Q: The target is a bacterial cytoplasmic protein, possibly one domain of it: MKFEDISVQCYSGYRANESPRCLRWKGKEYKIIRIIDRWYEGGIKSTSDIMDYFKVELDDGSVRILRYNRLFGGWGMLIED

The starting nanobody, numbered sequentially, is: QVQLAESGGGLVQPGGSLRLSCSASGGIDRFSMVGWYRQAPGKQRELVASIILLENDVTNYADSVKGRFTISRDNVEKRVYLEMNNLKPEDTAVYYCNAKLLSRDYWGQGTQVTVSS

In silico complex, binder last:
Amino acid sequence: MKFEDISVQCYSGYRANESPRCLRWKGKEYKIIRIIDRWYEGGIKSTSDIMDYFKVELDDGSVRILRYNRLFGGWGMLIED
Amino acid sequence: QVQLAESGGGLVQPGGSLRLSCSASGGIDRFSMVGWYRQAPGKQRELVASIILLENDVTNYADSVKGRFTISRDNVEKRVYLEMNNLKPEDTAVYYCNAKLLSRDYWGQGTQVTVSS
């Protein structure tokens, strides 16, 4: 799995890892029109390796997997293939 | 009401192979991520392998099993498999299937894998 760093904005009044609204990737902004699914992985050791996953539909019609790293507070997008 | 079931565990000699299978009521392919975890006596449960179910599935492995274990999905049988090759005594554990959908985790009851001479 490879994730590229992205910027994500969330809806006002939500925590940073709960409600992504749009993302910026390679200088281009995409609106998240639907959150199809979400889940998490990790957290076995209590801390710090919890990753939040989001399956989203973007306004260009594509479906993407986003990941939020709770330890570092950063977002990534799965680069398939 | 999601029910997960593991199968394929057993006793095998070092260097041997086993294939674990995970099924779910309604089909395993309804989930976004499926994973295999293991827990040996006196140790914490650890991730072994996971698969994100997409048009092209994306897999991940613990370092200790890379090159020996393969996670895969069968679209016909609606199952996820863990193929375990070149088994070692340190692979001895109870193996659990985990499936993730809509922020929920679903777990099977586990299947014992024992690697011993």
């Amino acid at each position: 799995m490879k994730f590229e760093d992205i910027s994500v904005q969330c809806y006002s009044g939500y925590r940073a890892n709960e409600s992504p609204r749009c993302l910026r990737w390679k200088g281009k902004e995409y609106k998240i029109i639907r959150i199809i699914d979400r889940w998490y992985e990790g957290g076995i050791k209590s801390t710090s390796d919890i990753m939040d996953y989001f399956k989203v539909e973007l306004d260009d019609g594509s479906v993407r997997i986003l990941r939020y790293n709770r330890l570092f507070g950063g977002w990534g997008m799965l680069i398939e293939d | 009401q999601v029910q997960l079931a593991e199968s394929g565990g057993g006793l095998v000699q070092p260097g041997g192979s086993l294939r674990l299978s995970c099924s779910a009521s309604g089909g395993i392919d309804r989930f976004s991520m499926v994973g295999w975890y293991r827990q040996a006596p006196g140790k914490q449960r650890e991730l072994v392998a996971s698969i994100i179910l997409l048009e092209n599935d994306v897999t991940n492995y613990a370092d200790s099993v890379k090159g020996r274990f393969t996670i895969s999905r069968d679209n016909v049988e609606k199952r996820v498999y863990l193929e375990m090759n070149n088994l070692k005594p340190e692979d001895t554990a109870v193996y659990y299937c985990n499936a993730k959908l809509l922020s929920r985790d679903y777990w099977g009851q586990g299947t014992q894998v024992t690697v011993s001479s």

A: All the structures and binding outcomes here are computed, not measured.

Q: The first step changes the binder's Ser32 to Lys, Lys100 to Leu and Leu102 to Trp. Ser32 and the Leu102 backbone hydrogen-bond to the target's Asp37, while Lys100 packs on its Trp39 and Tyr40. Does predicted binding improve?

A: No, it declines sharply, and no reliable pose emerges. Losing the Ser32 and Lys100 side chains may matter, but their effects are inseparable here. The starting design remains the parent, the best so far.

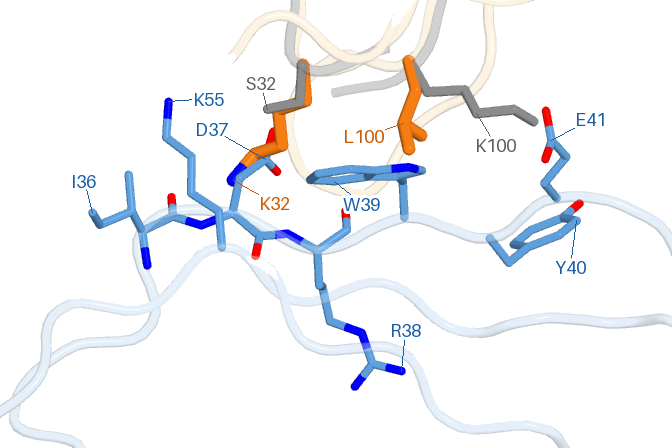
Ser32 to Lys and Lys100 to Leu, overlaid on the parent's pose, with old side chains gray, new ones orange and target residues, including Asp37 and Trp39, blue. These views use one predicted model apiece and draw its polar contacts as dashes; the text counts only contacts that most of the models share.

Q: Suppose we change Asp105 to Tyr in CDR3, where it grazes the target's Tyr40. What happens?

A: Binding would probably weaken. The placement becomes uncertain, and so slight an original contact does not explain the loss.

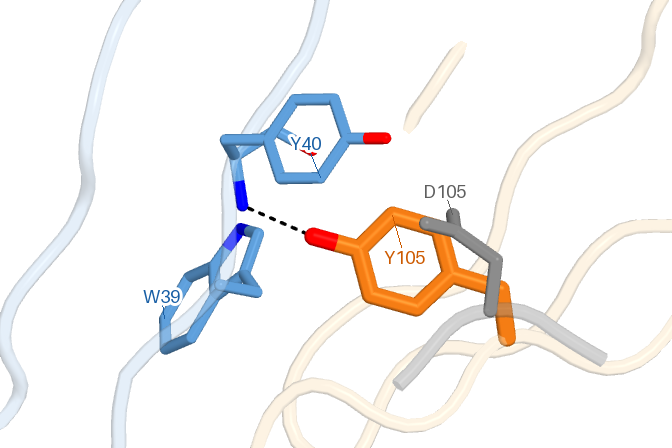
Asp105 to Tyr, with target Trp39 and Tyr40.

Q: Do Ser50 to His, Lys100 to Arg and Leu102 to Asn help or harm? Ser50, in CDR2, hydrogen-bonds to the target's Glu41.

A: They greatly harm predicted binding, leaving no dependable pose. Histidine may crowd Glu41, and arginine keeps lysine's charge but changes its shape. Neither explanation is tested alone.

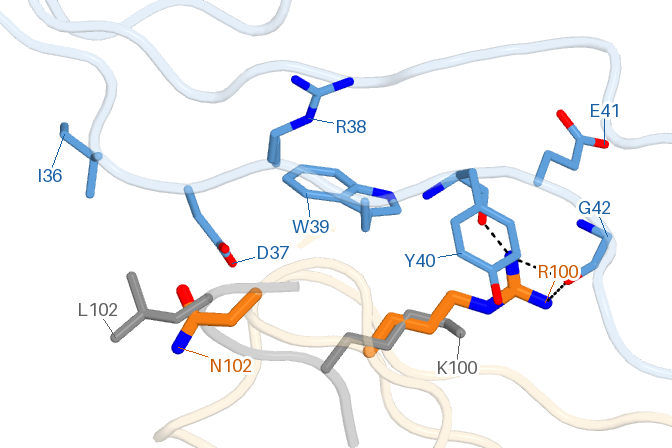
Lys100 to Arg and Leu102 to Asn, with target Asp37, Trp39 and Tyr40.

Q: Do Ser50 to Gly, Leu54 to Tyr and Leu102 to Phe improve on the parent? Leu54, in CDR2, rests against the target's Ile65.

A: No, predicted binding declines and the docking is unclear. Glycine removes a hydroxyl, and either new ring might fit poorly.

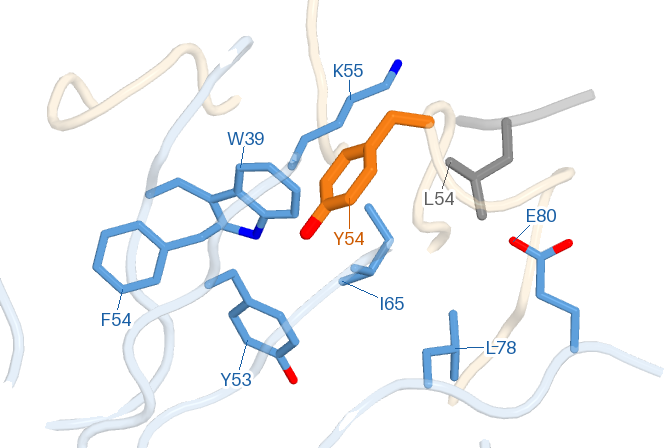
Leu54 to Tyr, overlaid on the parent's pose, with target Tyr53 and Ile65.

Q: Suppose we introduce Ser32 to Asp, Ile52 to Leu and Ser103 to Gly. Ile52 packs on the target's Met1 and Tyr53, and Ser103 pairs backbone to backbone with its Arg38.

A: Binding would likely weaken greatly, with no settled pose. One suspect is repulsion between the new aspartate and the target's Asp37.

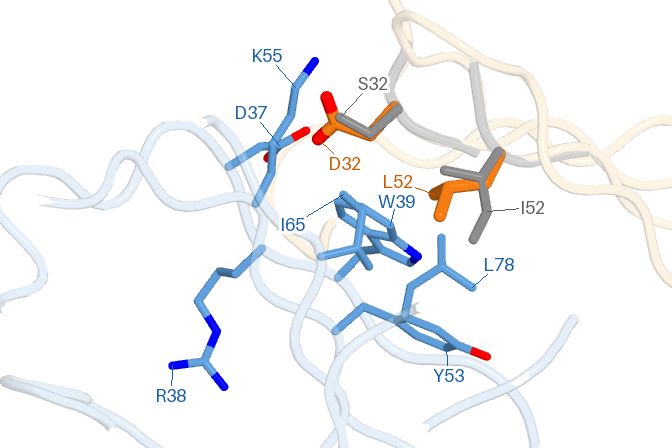
Ile52 to Leu and Ser32 to Asp, overlaid on the parent's pose, with target Asp37 and Tyr53.

Q: Tell me plainly how Thr59 to Phe, Lys100 to Arg and Leu102 to Tyr fare. Thr59, in CDR2, only brushes the target's Met1.

A: They harm predicted binding severely, and the pose is unresolved. Arginine at 100 recurs, though again alongside other mutations.

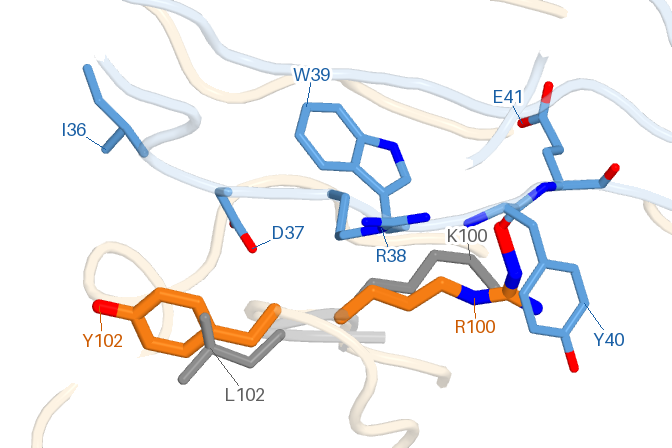
Lys100 to Arg and Leu102 to Tyr, with target Asp37, Trp39 and Tyr40.

Q: Met33, in CDR1, packs against the target's Trp39, Glu41 and Tyr53. Does Met33 to Gln improve binding?

A: No, predicted binding drops, with no trustworthy placement. Glutamine is similar in length but polar, so this aromatic patch probably prefers methionine's greasy side chain.

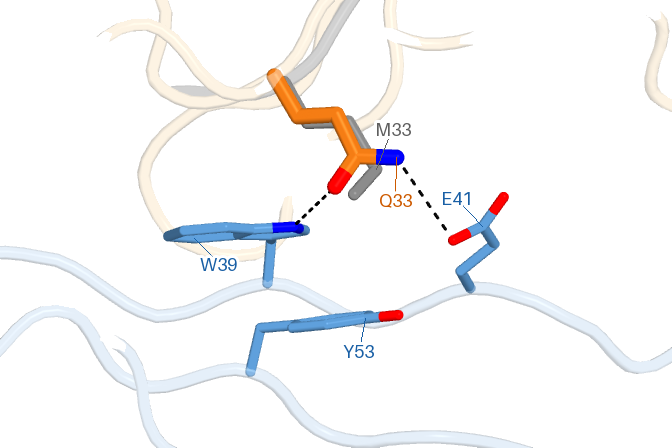
Met33 to Gln, with target Trp39, Glu41 and Tyr53.

Q: Suppose we change only Lys100 to Tyr. Besides packing on the target's Trp39 and Tyr40, this lysine hydrogen-bonds to the Tyr40 backbone.

A: Binding would probably fall steeply, and no convincing pose remains. Lysine's slender chain can lie along rings while its amine reaches a backbone oxygen, a combination that tyrosine, leucine and arginine may all struggle to reproduce.

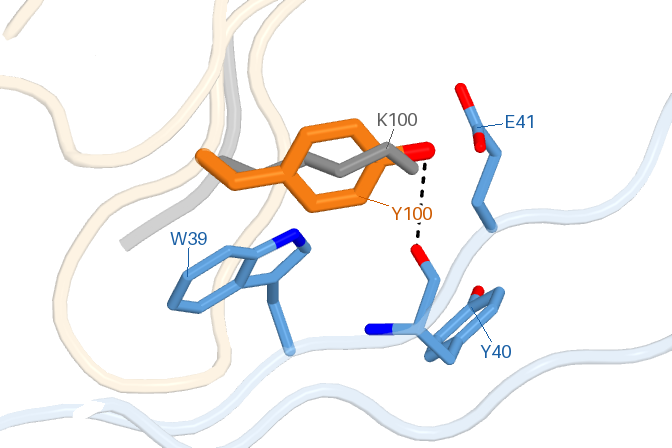
Lys100 to Tyr, with target Trp39 and Tyr40.

Q: Leu101, in CDR3, lightly touches the target's Asp37. Does Leu101 to Arg help or harm?

A: It helps predicted binding, and this becomes the parent. Arginine only skims the target's Asp37 and Arg38, and the binder's Ser50 loses its hydrogen bond to Glu41. Positive charge near Asp37 may be useful, but the contacts give no clear explanation.

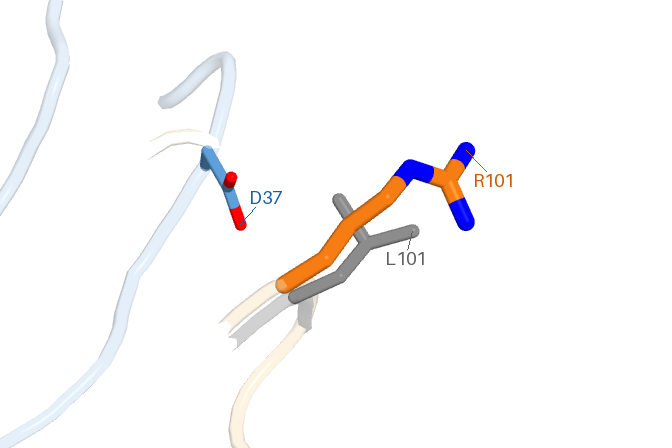
Leu101 to Arg, with target Asp37.

Q: Do Ile52 to Leu, Leu102 to Pro and Ser103 to Arg improve on this parent? Ile52 now contacts the target's Met1 and Ile65, while 102 and 103 keep their backbone bonds.

A: No, predicted binding is far weaker, without a clear pose. Proline lacks a backbone NH and could disrupt the bond to Asp37, though the other mutations may contribute.

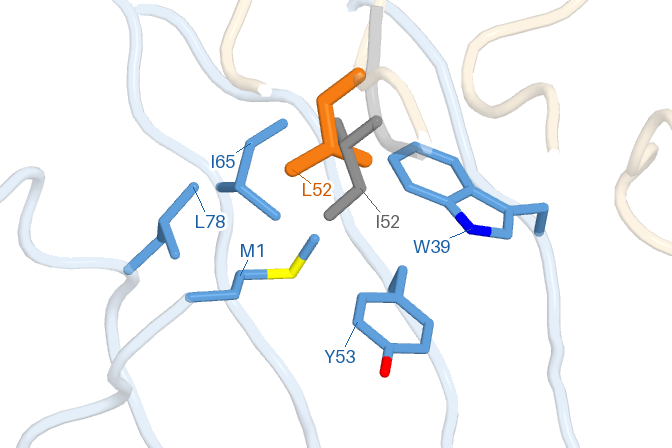
Ile52 to Leu, with target Met1 and Ile65.

Q: Suppose we make Ser32 to Asn, Met33 to Asp and Ile52 to Val. The first two both lean on the target's Trp39.

A: Binding would likely suffer badly, and the docking is uncertain. Aspartate puts charge against aromatic rings and valine shortens a hydrophobic contact, so several causes are plausible.

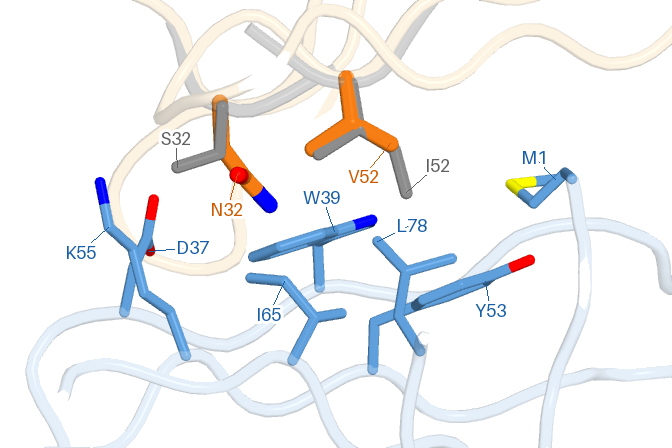
Ser32 to Asn and Ile52 to Val, overlaid on the parent's pose, with target Asp37, Trp39 and Ile65.

Q: Do Arg30 to Ser, Leu102 to Glu and Ser103 to Gly help or harm? Arg30, in CDR1, has no lasting target contact; the others bond through their backbones to the target's Asp37 and Arg38.

A: They help predicted binding, and all three carry forward. Ser30 makes no consistent contact either, and both backbone bonds persist. Glutamate might complement Arg38, or glycine ease the loop's turn, but the contacts cannot assign credit.

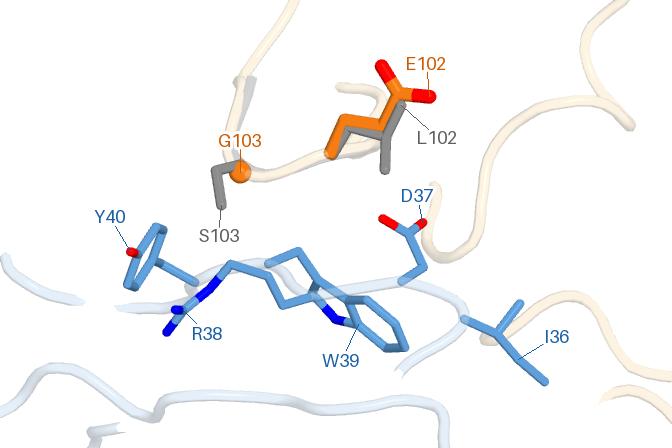
Ser103 to Gly and Leu102 to Glu, with target Asp37 and Arg38.

Q: Do Ile52 to Met, Arg101 to Lys and Gly103 to Asn improve on the new parent? These sites respectively pack on the target's Met1 and Ile65, graze Asp37 and Arg38, and bond to Arg38's backbone.

A: No, predicted binding declines steeply, with no reliable pose. Every replacement of Ile52 has accompanied a loss, suggesting its shape matters, but none comes alone.

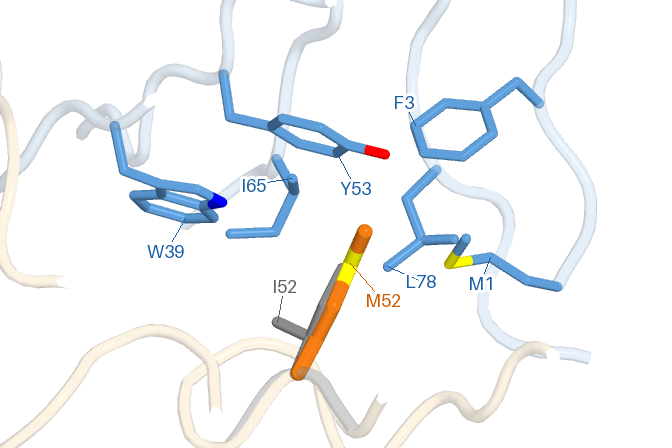
Ile52 to Met, overlaid on the parent's pose, with target Met1 and Ile65.

Q: Suppose we introduce Met33 to Gly, Arg101 to Ser and Glu102 to Leu, at the target's aromatic patch and beside its Asp37.

A: Binding would probably weaken greatly. Gly33 hardly reaches Trp39, Ser101 makes only glancing contacts, and Leu102 bonds through its backbone to Asp37 and Arg38. The binder's Ile52 shifts from Met1 and Ile65 to Trp39 and Tyr53, and its Asn60 leaves Met1. Removing methionine may leave a gap that rearranges the interface.

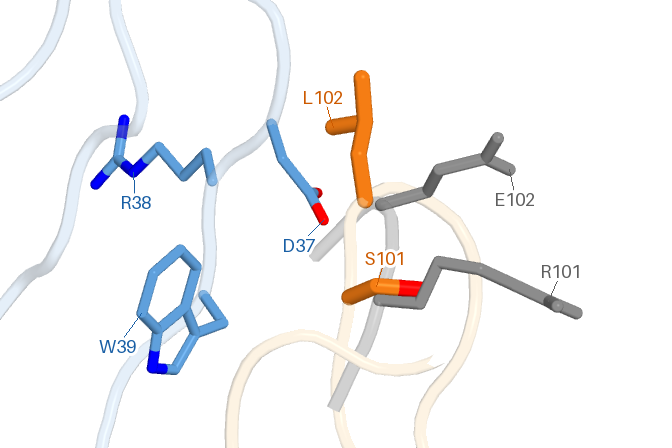
Glu102 to Leu and Arg101 to Ser, with target Asp37, Arg38 and Trp39.

Q: Does Ser32 to His alone help or harm? The serine still bonds to the target's Asp37 and packs on Trp39.

A: It harms predicted binding greatly, leaving the pose undetermined. Lysine, aspartate and asparagine are also larger than serine, so this site probably needs a small hydrogen-bond donor.

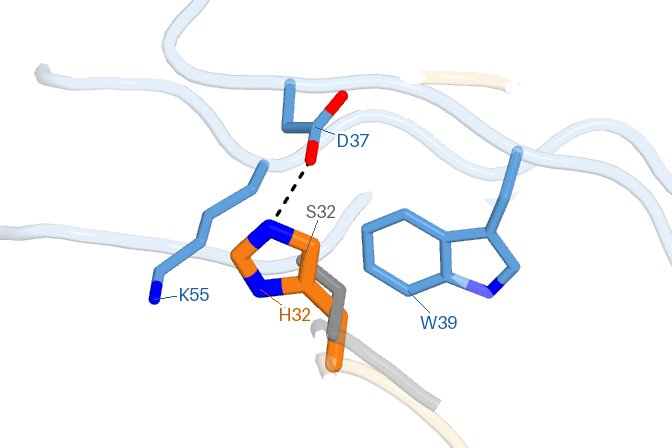
Ser32 to His, with target Asp37 and Trp39.

Q: Do Arg101 to Phe, Gly103 to Ala and Asp105 to Leu improve on the parent? Arg101 and Asp105 touch the target lightly, while Gly103 pairs with its Arg38.

A: No, predicted binding is much weaker. Phe101 packs on Asp37, Leu105 packs on Tyr40, and Ala103 keeps the backbone bond. However, the binder's Met33 loses Glu41 and Tyr53, and its Lys100 gains Glu41 but loses the hydrogen bond to Tyr40. Added packing at the edge seems to cost central contacts.

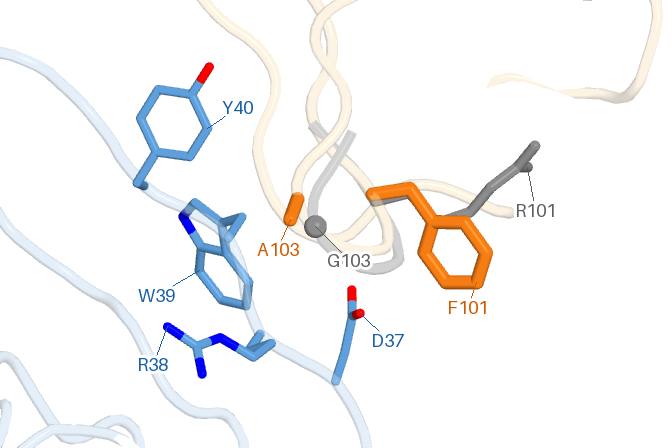
Gly103 to Ala and Arg101 to Phe, with target Asp37 and Arg38.

Q: Which design is best overall?

A: The one with Arg30 to Ser, Leu101 to Arg, Leu102 to Glu and Ser103 to Gly. It is predicted to bind far better than the start, with moderate confidence in its interface: QVQLAESGGGLVQPGGSLRLSCSASGGIDSFSMVGWYRQAPGKQRELVASIILLENDVTNYADSVKGRFTISRDNVEKRVYLEMNNLKPEDTAVYYCNAKREGRDYWGQGTQVTVSS

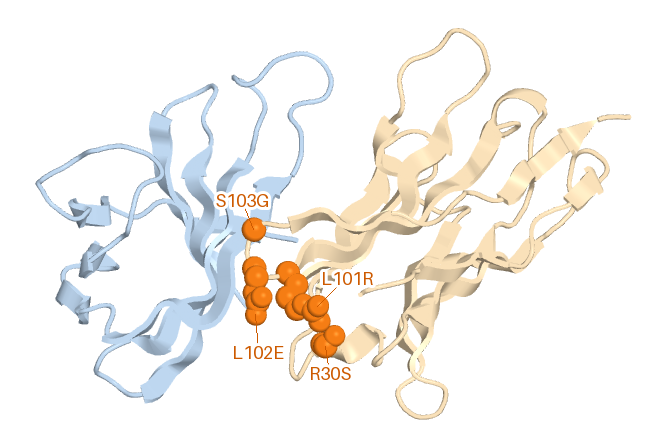
The final complex, with the target pale blue, the binder pale orange and the changed side chains as orange spheres.

Q: What does this target want from a binder?

A: The predictions favor a close fit along the target's strand from Asp37 to Glu41. Single mutations support a small hydroxyl at binder position 32, hydrophobic methionine at 33 against Trp39 and Tyr53, and lysine at 100 reaching the Tyr40 backbone. Positions 102 and 103 supply backbone hydrogen bonds. Arginine is favored over leucine at 101, while Glu102 and Gly103 have support only together with Ser30.

With less direct evidence, the predictions favor keeping the binder's Ile52, Leu54 and Val58 against the target's hydrophobic Met1, Ile65 and Leu78. They argue against enlarging position 32, making 33 polar or tiny, replacing Lys100, or adding bulky hydrophobic side chains to CDR3.